Nanobody design against a DUF6294 domain-containing protein

The target is a DUF6294 domain-containing protein from Pseudonocardiaceae, and its sequence here may cover just one domain. The site centres on an aromatic-rich strand and the charged residues beside it.

Target sequence: MQVSATAQAVCSGAGSCWFTWGRIKAGDCTMDHAKWTLNRDGSASFEAVITSSDSNDAWLMWVDALDSSRFVLGAIHHNGDPKFVKGTVKNQWHWWFARGSFNADFFDRIDSMRLKSHC

The binder is a 126-residue nanobody, starting from this sequence: QVQLVESGGGLVQAGGSLRLSCAASGRTSSIYLMGWFRQAPGKEREIVGAISVPSGGTYYADSVRGRVTISRDYAQNTVYLQMNSLKPEDTAVYYCAAVEFRDSVPISNEKDWEYWGQGTQVTVSS

Modelled complex:
Amino acid sequence: MQVSATAQAVCSGAGSCWFTWGRIKAGDCTMDHAKWTLNRDGSASFEAVITSSDSNDAWLMWVDALDSSRFVLGAIHHNGDPKFVKGTVKNQWHWWFARGSFNADFFDRIDSMRLKSHC
Amino acid sequence: QVQLVESGGGLVQAGGSLRLSCAASGRTSSIYLMGWFRQAPGKEREIVGAISVPSGGTYYADSVRGRVTISRDYAQNTVYLQMNSLKPEDTAVYYCAAVEFRDSVPISNEKDWEYWGQGTQVTVSS
Repeated sequence: MQVSATAQAVCSGAGSCWFTWGRIKAGDCTMDHAKWTLNRDGSASFEAVITSSDSNDAWLMWVDALDSSRFVLGAIHHNGDPKFVKGTVKNQWHWWFARGSFNADFFDRIDSMRLKSHC
Repeated sequence: QVQLVESGGGLVQAGGSLRLSCAASGRTSSIYLMGWFRQAPGKEREIVGAISVPSGGTYYADSVRGRVTISRDYAQNTVYLQMNSLKPEDTAVYYCAAVEFRDSVPISNEKDWEYWGQGTQVTVSS
């Protein structure tokens, strides 16, 4: 486990909450402008700009929604897989876009989101 | 299915400013990334910068960092390139480009961008 960071929810009255992180570095890799958006219907979306100084690296990312007591409500996943993976290209920036889902039943309890990553 | 139309180009003196606009129309609901490239005479097309449609996050090439700003008018589906402190080497045709959703977009490689406008000429005189 290389890096872990938590973002507080910012929510709209239209049933969406978003979470942003500052620049994240792990080894030779950089992730910038990371943002998760979670919707009341259980859909989620992610974006970040990523790069590496080494052509064989890949970002691995796991994200959990937390309640106000910082207990884990659940993971964001794609097709049941909580691990998000994206390969990097040496010394080039890529915009990484991903979609996921979560258990909509806990949407109203979400207070923060923890991003764990390794590269 | 997506049309991009640039405007705002013209002649400007060195040190001046100019704002370019890119209006997107058609089936734009799947567009996730919009950006600006430029091509000077005899050179390859190069990235100027890009903006995420969902978030508004921006990326700028080192050659223009600090002198340009990309912004978006969400109501009119329009992206702007504000250029300040213009230099003669900024003379080029400026192109708006866009990409539909996919999980990775290499930002500076023109061949990975799917939709293009016809371009607008910017000429910076000394």

Numbering is sequential along each chain, not by an antibody scheme. The binder's CDR3 pairs backbone to backbone with target Trp93, Trp95 and Phe97, while CDR1 and CDR2 lie against their rings. Target Glu47, Lys86 and Arg99 supply polar contacts. All structures are computed, and each effect on binding reflects how a prediction model rated the interface, not a measurement. Each step changes the incumbent, the best binder so far.

Step 1. Arg102→Glu reverses the charge of a CDR3 residue that only grazes target Phe97. Predicted binding is weaker, so the starting design stays. The variant has no reliable pose, and so slight an original contact does not explain the loss.

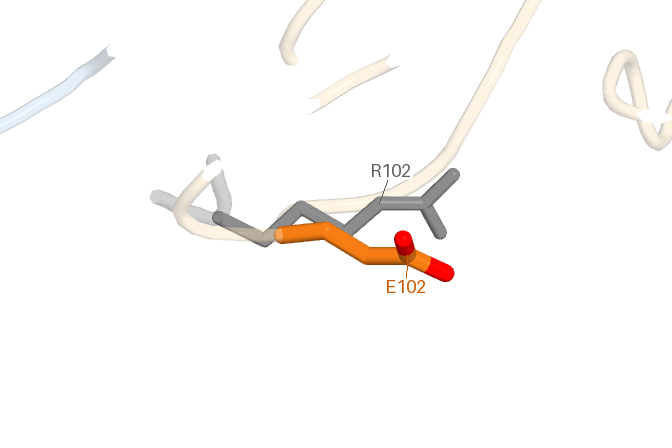
Arg102→Glu, with no target residue near enough to draw; close-ups show old side chains in gray, new ones in orange and target residues in blue. Dashes in these pictures mark polar contacts in a single prediction; the description keeps to bonds found in a majority of the models.

Step 2. Val105→Arg and Pro106→Ser alter neighbours in CDR3, where the valine shares a backbone hydrogen bond with target Trp95 and the proline rests on target His94. The pair is predicted to impair binding and is dropped. No dependable pose emerges. Losing a strand-favoring valine may loosen the pairing, though either change could be responsible.

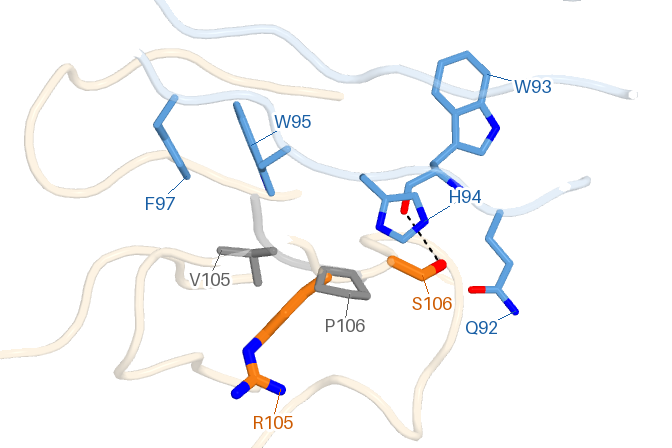
Val105→Arg and Pro106→Ser with target Gln92, Trp93, His94, Trp95 and Phe97.

Step 3. Phe101→Pro and Ser104→Thr are both in CDR3. The phenylalanine lies against target Phe97 and Arg99; the serine touches target Lys86 and hydrogen-bonds to His94. This variant comes out behind in the prediction, and its placement is uncertain. Proline removes an aromatic face and constrains the backbone, a plausible cost that cannot be separated from the threonine's effect.

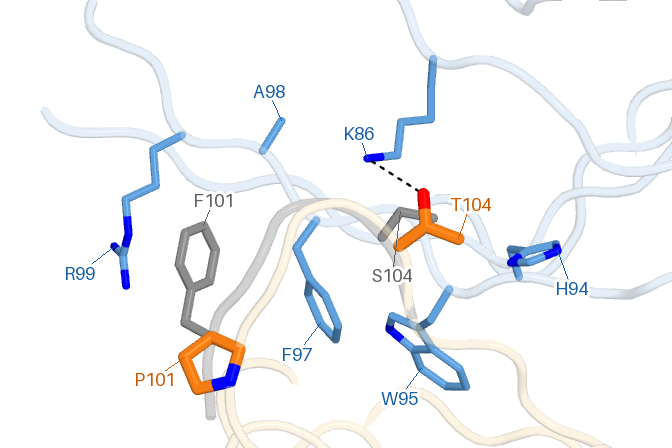
Phe101→Pro and Ser104→Thr with target Lys86, His94, Phe97 and Arg99.

Step 4. In CDR2, Ile51→Leu alters a residue that just brushes target Trp95, and Ser55→Trp replaces one that sits against target Glu47 and hydrogen-bonds to it. The result is inferior by the score, with no trustworthy pose. Trading a small hydroxyl for a bulky indole may disrupt the Glu47 contact, though the leucine could also contribute.

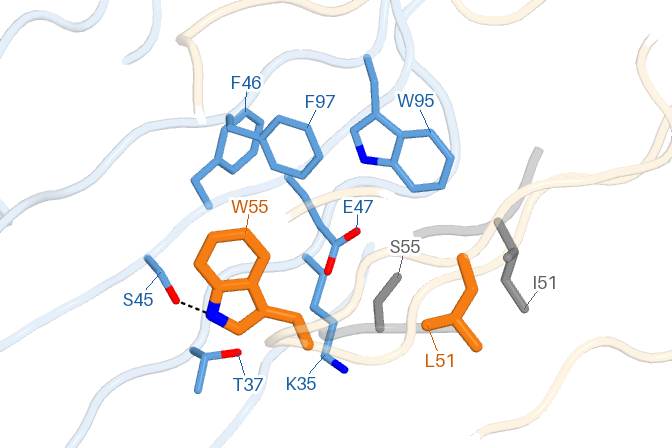
Ile51→Leu and Ser55→Trp with target Lys35, Glu47, Trp95 and Phe97.

Step 5. Ser52→Leu replaces the other CDR2 serine that hydrogen-bonds to target Glu47, one that also contacts target Trp95. Predicted binding is much weaker, and the change is discarded. The complex cannot be placed with confidence. Leucine offers the carboxylate no hydrogen bond and is probably too large for this spot.

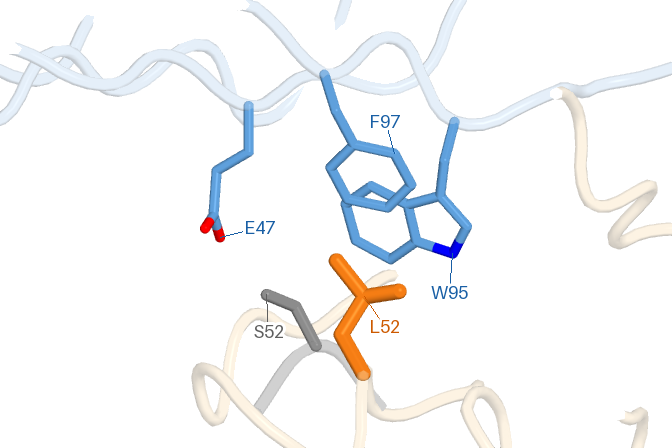
Ser52→Leu with target Glu47, Trp95 and Phe97.

Step 6. Arg102→Asn puts a neutral amide at the CDR3 position that skims target Phe97. It is predicted to diminish binding, and the starting design remains the incumbent. Again the pose is unreliable. Since acidic and neutral replacements both lose, arginine may help through its charge or by supporting the loop's shape.

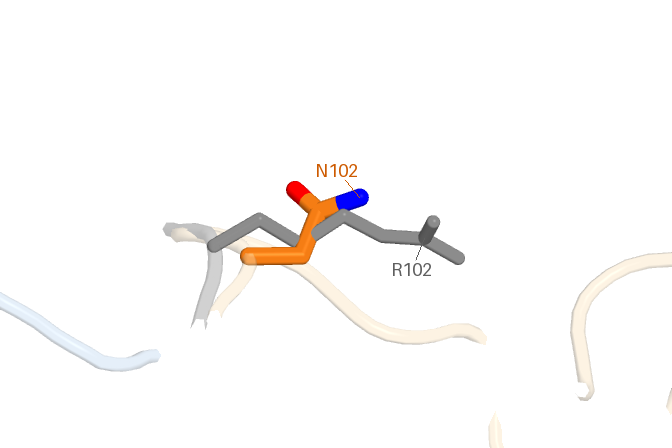
Arg102→Asn, with no target residue close enough to be shown.

Step 7. Pro106→Asn replaces the CDR3 proline resting on target His94. This change is predicted to boost binding greatly, and the variant becomes the incumbent. Asn106 keeps the His94 contact and adds a hydrogen bond to target Gln92, while binder Ser104 loses its bond to His94. The amide's reach to a new polar partner likely accounts for the gain, perhaps aided by a freer backbone.

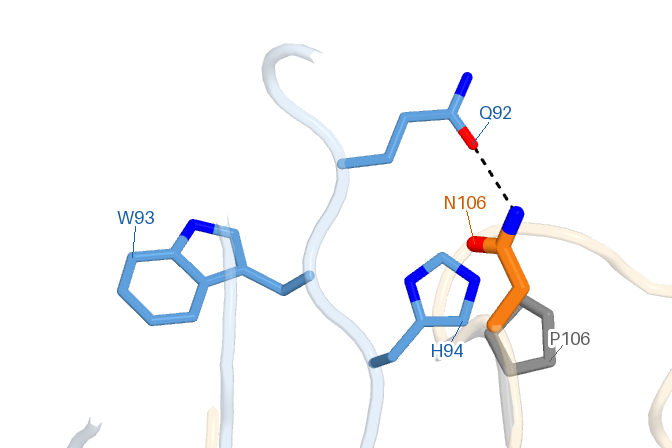
Pro106→Asn with target Gln92, Trp93 and His94.

Step 8. Ser104→Tyr enlarges a CDR3 residue that now touches only target Lys86. The variant comes out far behind in the prediction and is not kept. Tyr104 contacts Lys86 and also lies against target His94, hydrogen-bonding to it. These added contacts do not explain the loss; the long, rigid side chain may strain the loop.

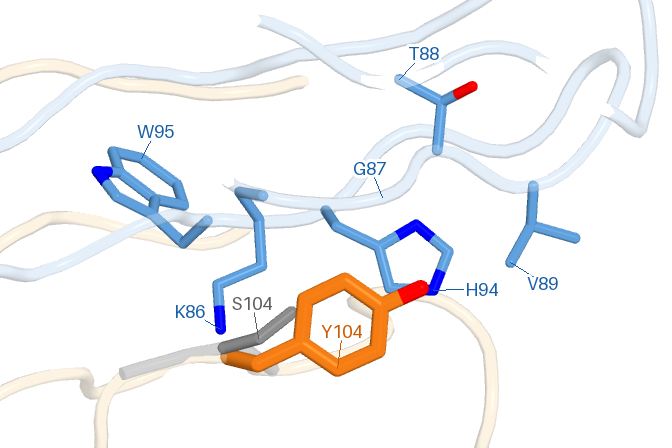
Ser104→Tyr with target Lys86, Val89, His94 and Trp95.

Step 9. Ser55→Asp replaces a CDR2 hydrogen-bond partner of target Glu47. It comes with Ile107→Asp in CDR3, where the isoleucine covers target Trp93, His94 and Trp95 and bonds to the Trp93 backbone. Together they are predicted to impair binding severely, and no credible pose results. Repulsion from Glu47 and a charge forced against aromatic rings are both plausible causes.

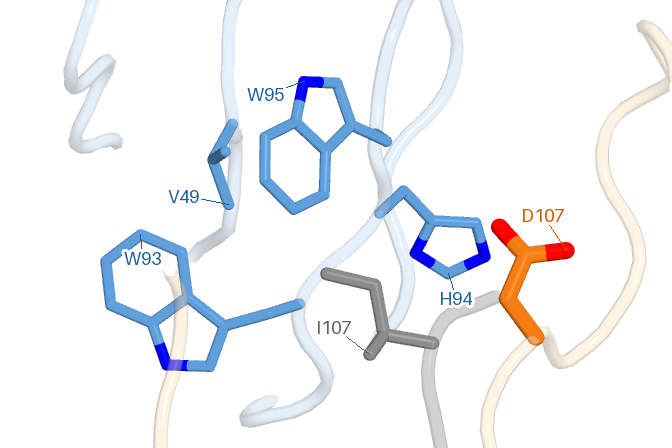
Ile107→Asp, with the variant overlaid on the earlier design's pose, beside target Val49, Trp93, His94 and Trp95.

Step 10. Tyr59→Phe removes the hydroxyl from a CDR2 ring lying on target Trp93 and Trp95, and Ile107→Val shortens the CDR3 side chain on those tryptophans and His94. Predicted binding is weaker, so the incumbent holds. Both new residues keep the same partners, and the Trp93 backbone bond survives. The contacts leave the loss unexplained, though a looser fit is possible.

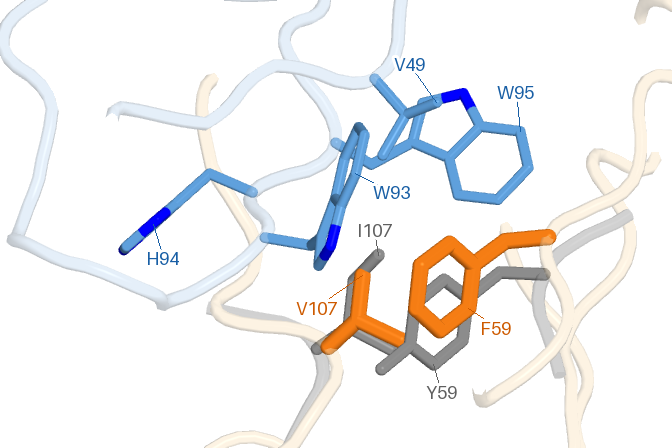
Tyr59→Phe and Ile107→Val with target Val49, Trp93, His94 and Trp95.

Step 11. Ser52→His and Tyr59→Phe alter CDR2, where the serine bonds to target Glu47 and touches Trp95, and the tyrosine meets target Trp93 and Trp95. The pair is far inferior by the score. His52 keeps the hydrogen bond and presses on target Glu47, Trp95 and Phe97, while Phe59 adds target Val49. Binder Ala50 and Ser108 gain contacts, but binder Tyr32 and Phe101 lose target Arg99, binder Asp103 loses its salt bridge to target Lys86, and binder Arg65 approaches the like-charged target Arg23. Extra bulk at 52 may shift the whole binder, although the histidine is not tested alone.

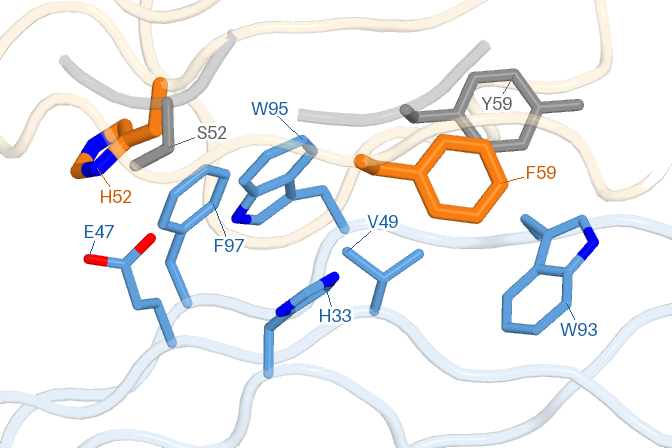
Ser52→His and Tyr59→Phe with target Glu47, Val49, Trp93, Trp95 and Phe97.

Step 12. Ser52→Arg puts a positive charge in place of the serine that bonds to target Glu47 and touches Trp95. Binding is predicted to diminish sharply, and the serine stays. No convincing pose is found, despite the potential for a salt bridge. With leucine, histidine and arginine all in losing variants, limited room is the simplest inference.

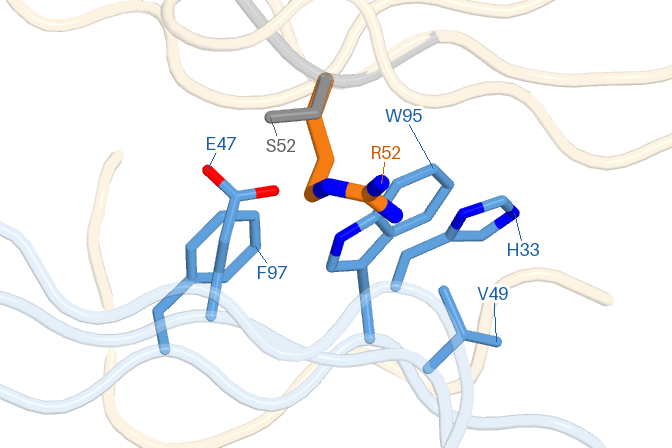
Ser52→Arg, with the variant superposed on the earlier design's pose, beside target His33, Glu47, Trp95 and Phe97.

Step 13. In CDR3, Phe101→Tyr adds a hydroxyl to the ring on target Phe97 and Arg99, and Ser104→Ile replaces the serine touching target Lys86. The pair is predicted to improve binding, and both changes join Asn106 in the new incumbent. Tyr101 keeps the same partners, while Ile104 contacts target Lys86, His94 and Trp96. A compact hydrophobic side chain may fill this space better than serine or tyrosine, but the gain belongs to the pair.

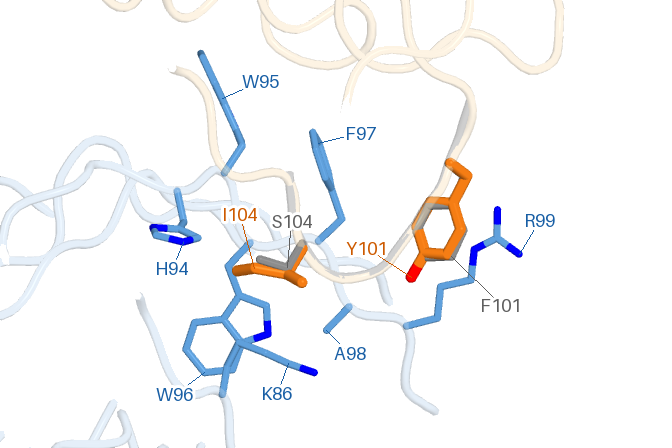
Phe101→Tyr and Ser104→Ile with target Lys86, His94, Trp96, Phe97 and Arg99.

Step 14. Tyr59→Ile removes the CDR2 ring on target Trp93 and Trp95, and Asn106→Ser shortens the CDR3 residue that bonds to target Gln92 and touches His94. The variant comes out behind in the prediction and is set aside. Ile59 still meets both tryptophans and Ser106 still meets His94, but the Gln92 bond is gone. Serine is probably too short to make it, and the lost ring may also matter.

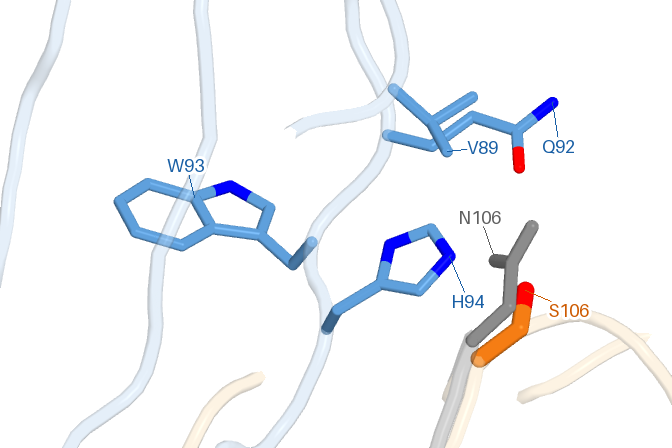
Asn106→Ser with target Val89, Gln92, Trp93 and His94.

Step 15. Tyr32→Ile replaces a CDR1 ring resting on target Phe97, while Asn106→Pro restores the original residue where asparagine contacts target Gln92 and His94. Predicted binding is weaker, and neither change is kept. Ile32 retains Phe97 and Pro106 retains His94, but the Gln92 bond disappears. Step 7 suggests that the proline is costly; the isoleucine's own effect is unknown.

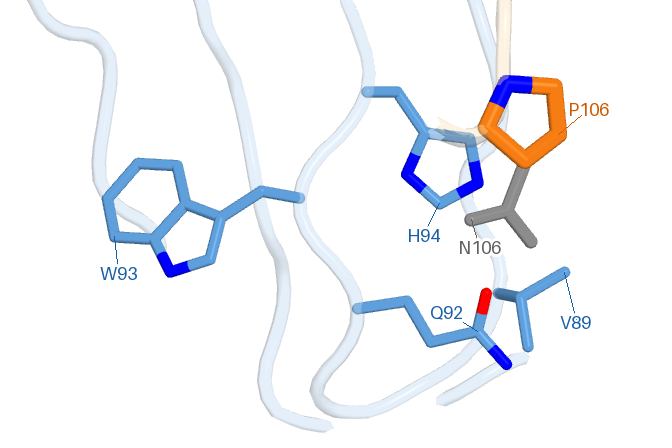
Asn106→Pro with target Val89, Gln92, Trp93 and His94.

Step 16. Tyr59→Leu alters the CDR2 contact with target Trp93 and Trp95. Asp103→Trp replaces a CDR3 acid that lies against target Lys86, forms a salt bridge with it and bonds to the target Phe97 backbone. This combination is far inferior by the score. Leu59 keeps both tryptophans and adds target Val49, while Trp103 retains only the backbone bond. Binder Leu33 gains target Phe97, and binder Ile107 loses target His94. The missing salt bridge is a likely cost, though the leucine may share the blame.

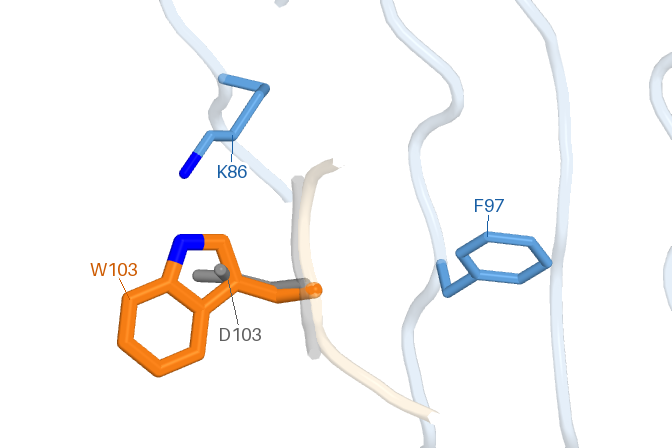
Asp103→Trp with target Lys86 and Phe97.

Step 17. Asp103→Glu lengthens the acid that pairs with target Lys86 and bonds to the Phe97 backbone. Predicted binding is about the same, so the incumbent keeps aspartate. Glu103 preserves the salt bridge and backbone bond but no longer nestles against the lysine. Charge appears to matter more here than exact length.

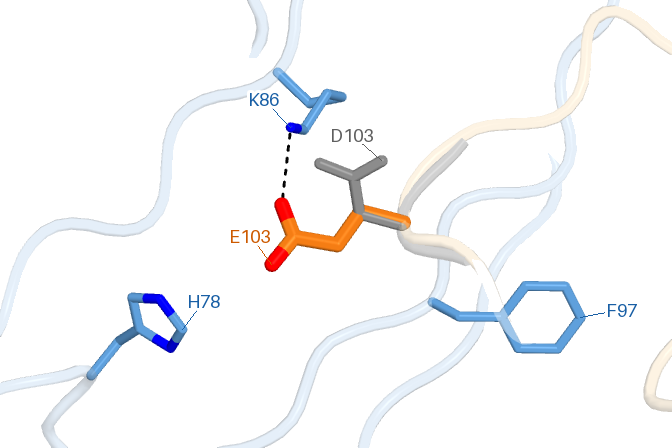
Asp103→Glu with target His78, Lys86 and Phe97.

The best design is the incumbent from step 13, carrying Phe101→Tyr, Ser104→Ile and Pro106→Asn. Its predicted binding is much stronger than that of the starting design, and its interface is modelled with confidence.

Final sequence: QVQLVESGGGLVQAGGSLRLSCAASGRTSSIYLMGWFRQAPGKEREIVGAISVPSGGTYYADSVRGRVTISRDYAQNTVYLQMNSLKPEDTAVYYCAAVEYRDIVNISNEKDWEYWGQGTQVTVSS

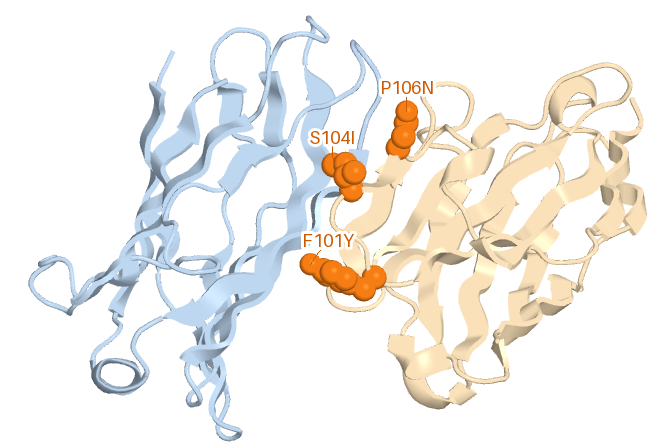
The whole final complex, with the target in pale blue, the binder in pale orange and side chains that differ from the start as orange spheres.

For this target, the predictions favor a CDR3 whose Asp103, Val105 and Ile107 pair backbones with target Phe97, Trp95 and Trp93. The clearest gain is asparagine at binder 106, reaching target Gln92. An acid at binder 103, aspartate or glutamate, suits target Lys86. Isoleucine at 104 and tyrosine at 101 are favored as a pair, meeting target Lys86, His94 and Trp96 on one side and Phe97 and Arg99 on the other.

The predictions also favor small hydroxyl side chains at binder 52 and 55 for target Glu47, and aromatic or hydrophobic cover from binder Tyr32, Leu33, Tyr59 and Ile107 over the target's rings. Support for 32, 55, 59, 105 and 107 comes only from paired changes, and Leu33 is untested. They disfavor bulk at binder 52, tyrosine at 104, proline at 106 and replacing Arg102 with glutamate or asparagine. Added contacts alone are a poor guide here, since several variants gain them and still come out behind in the prediction.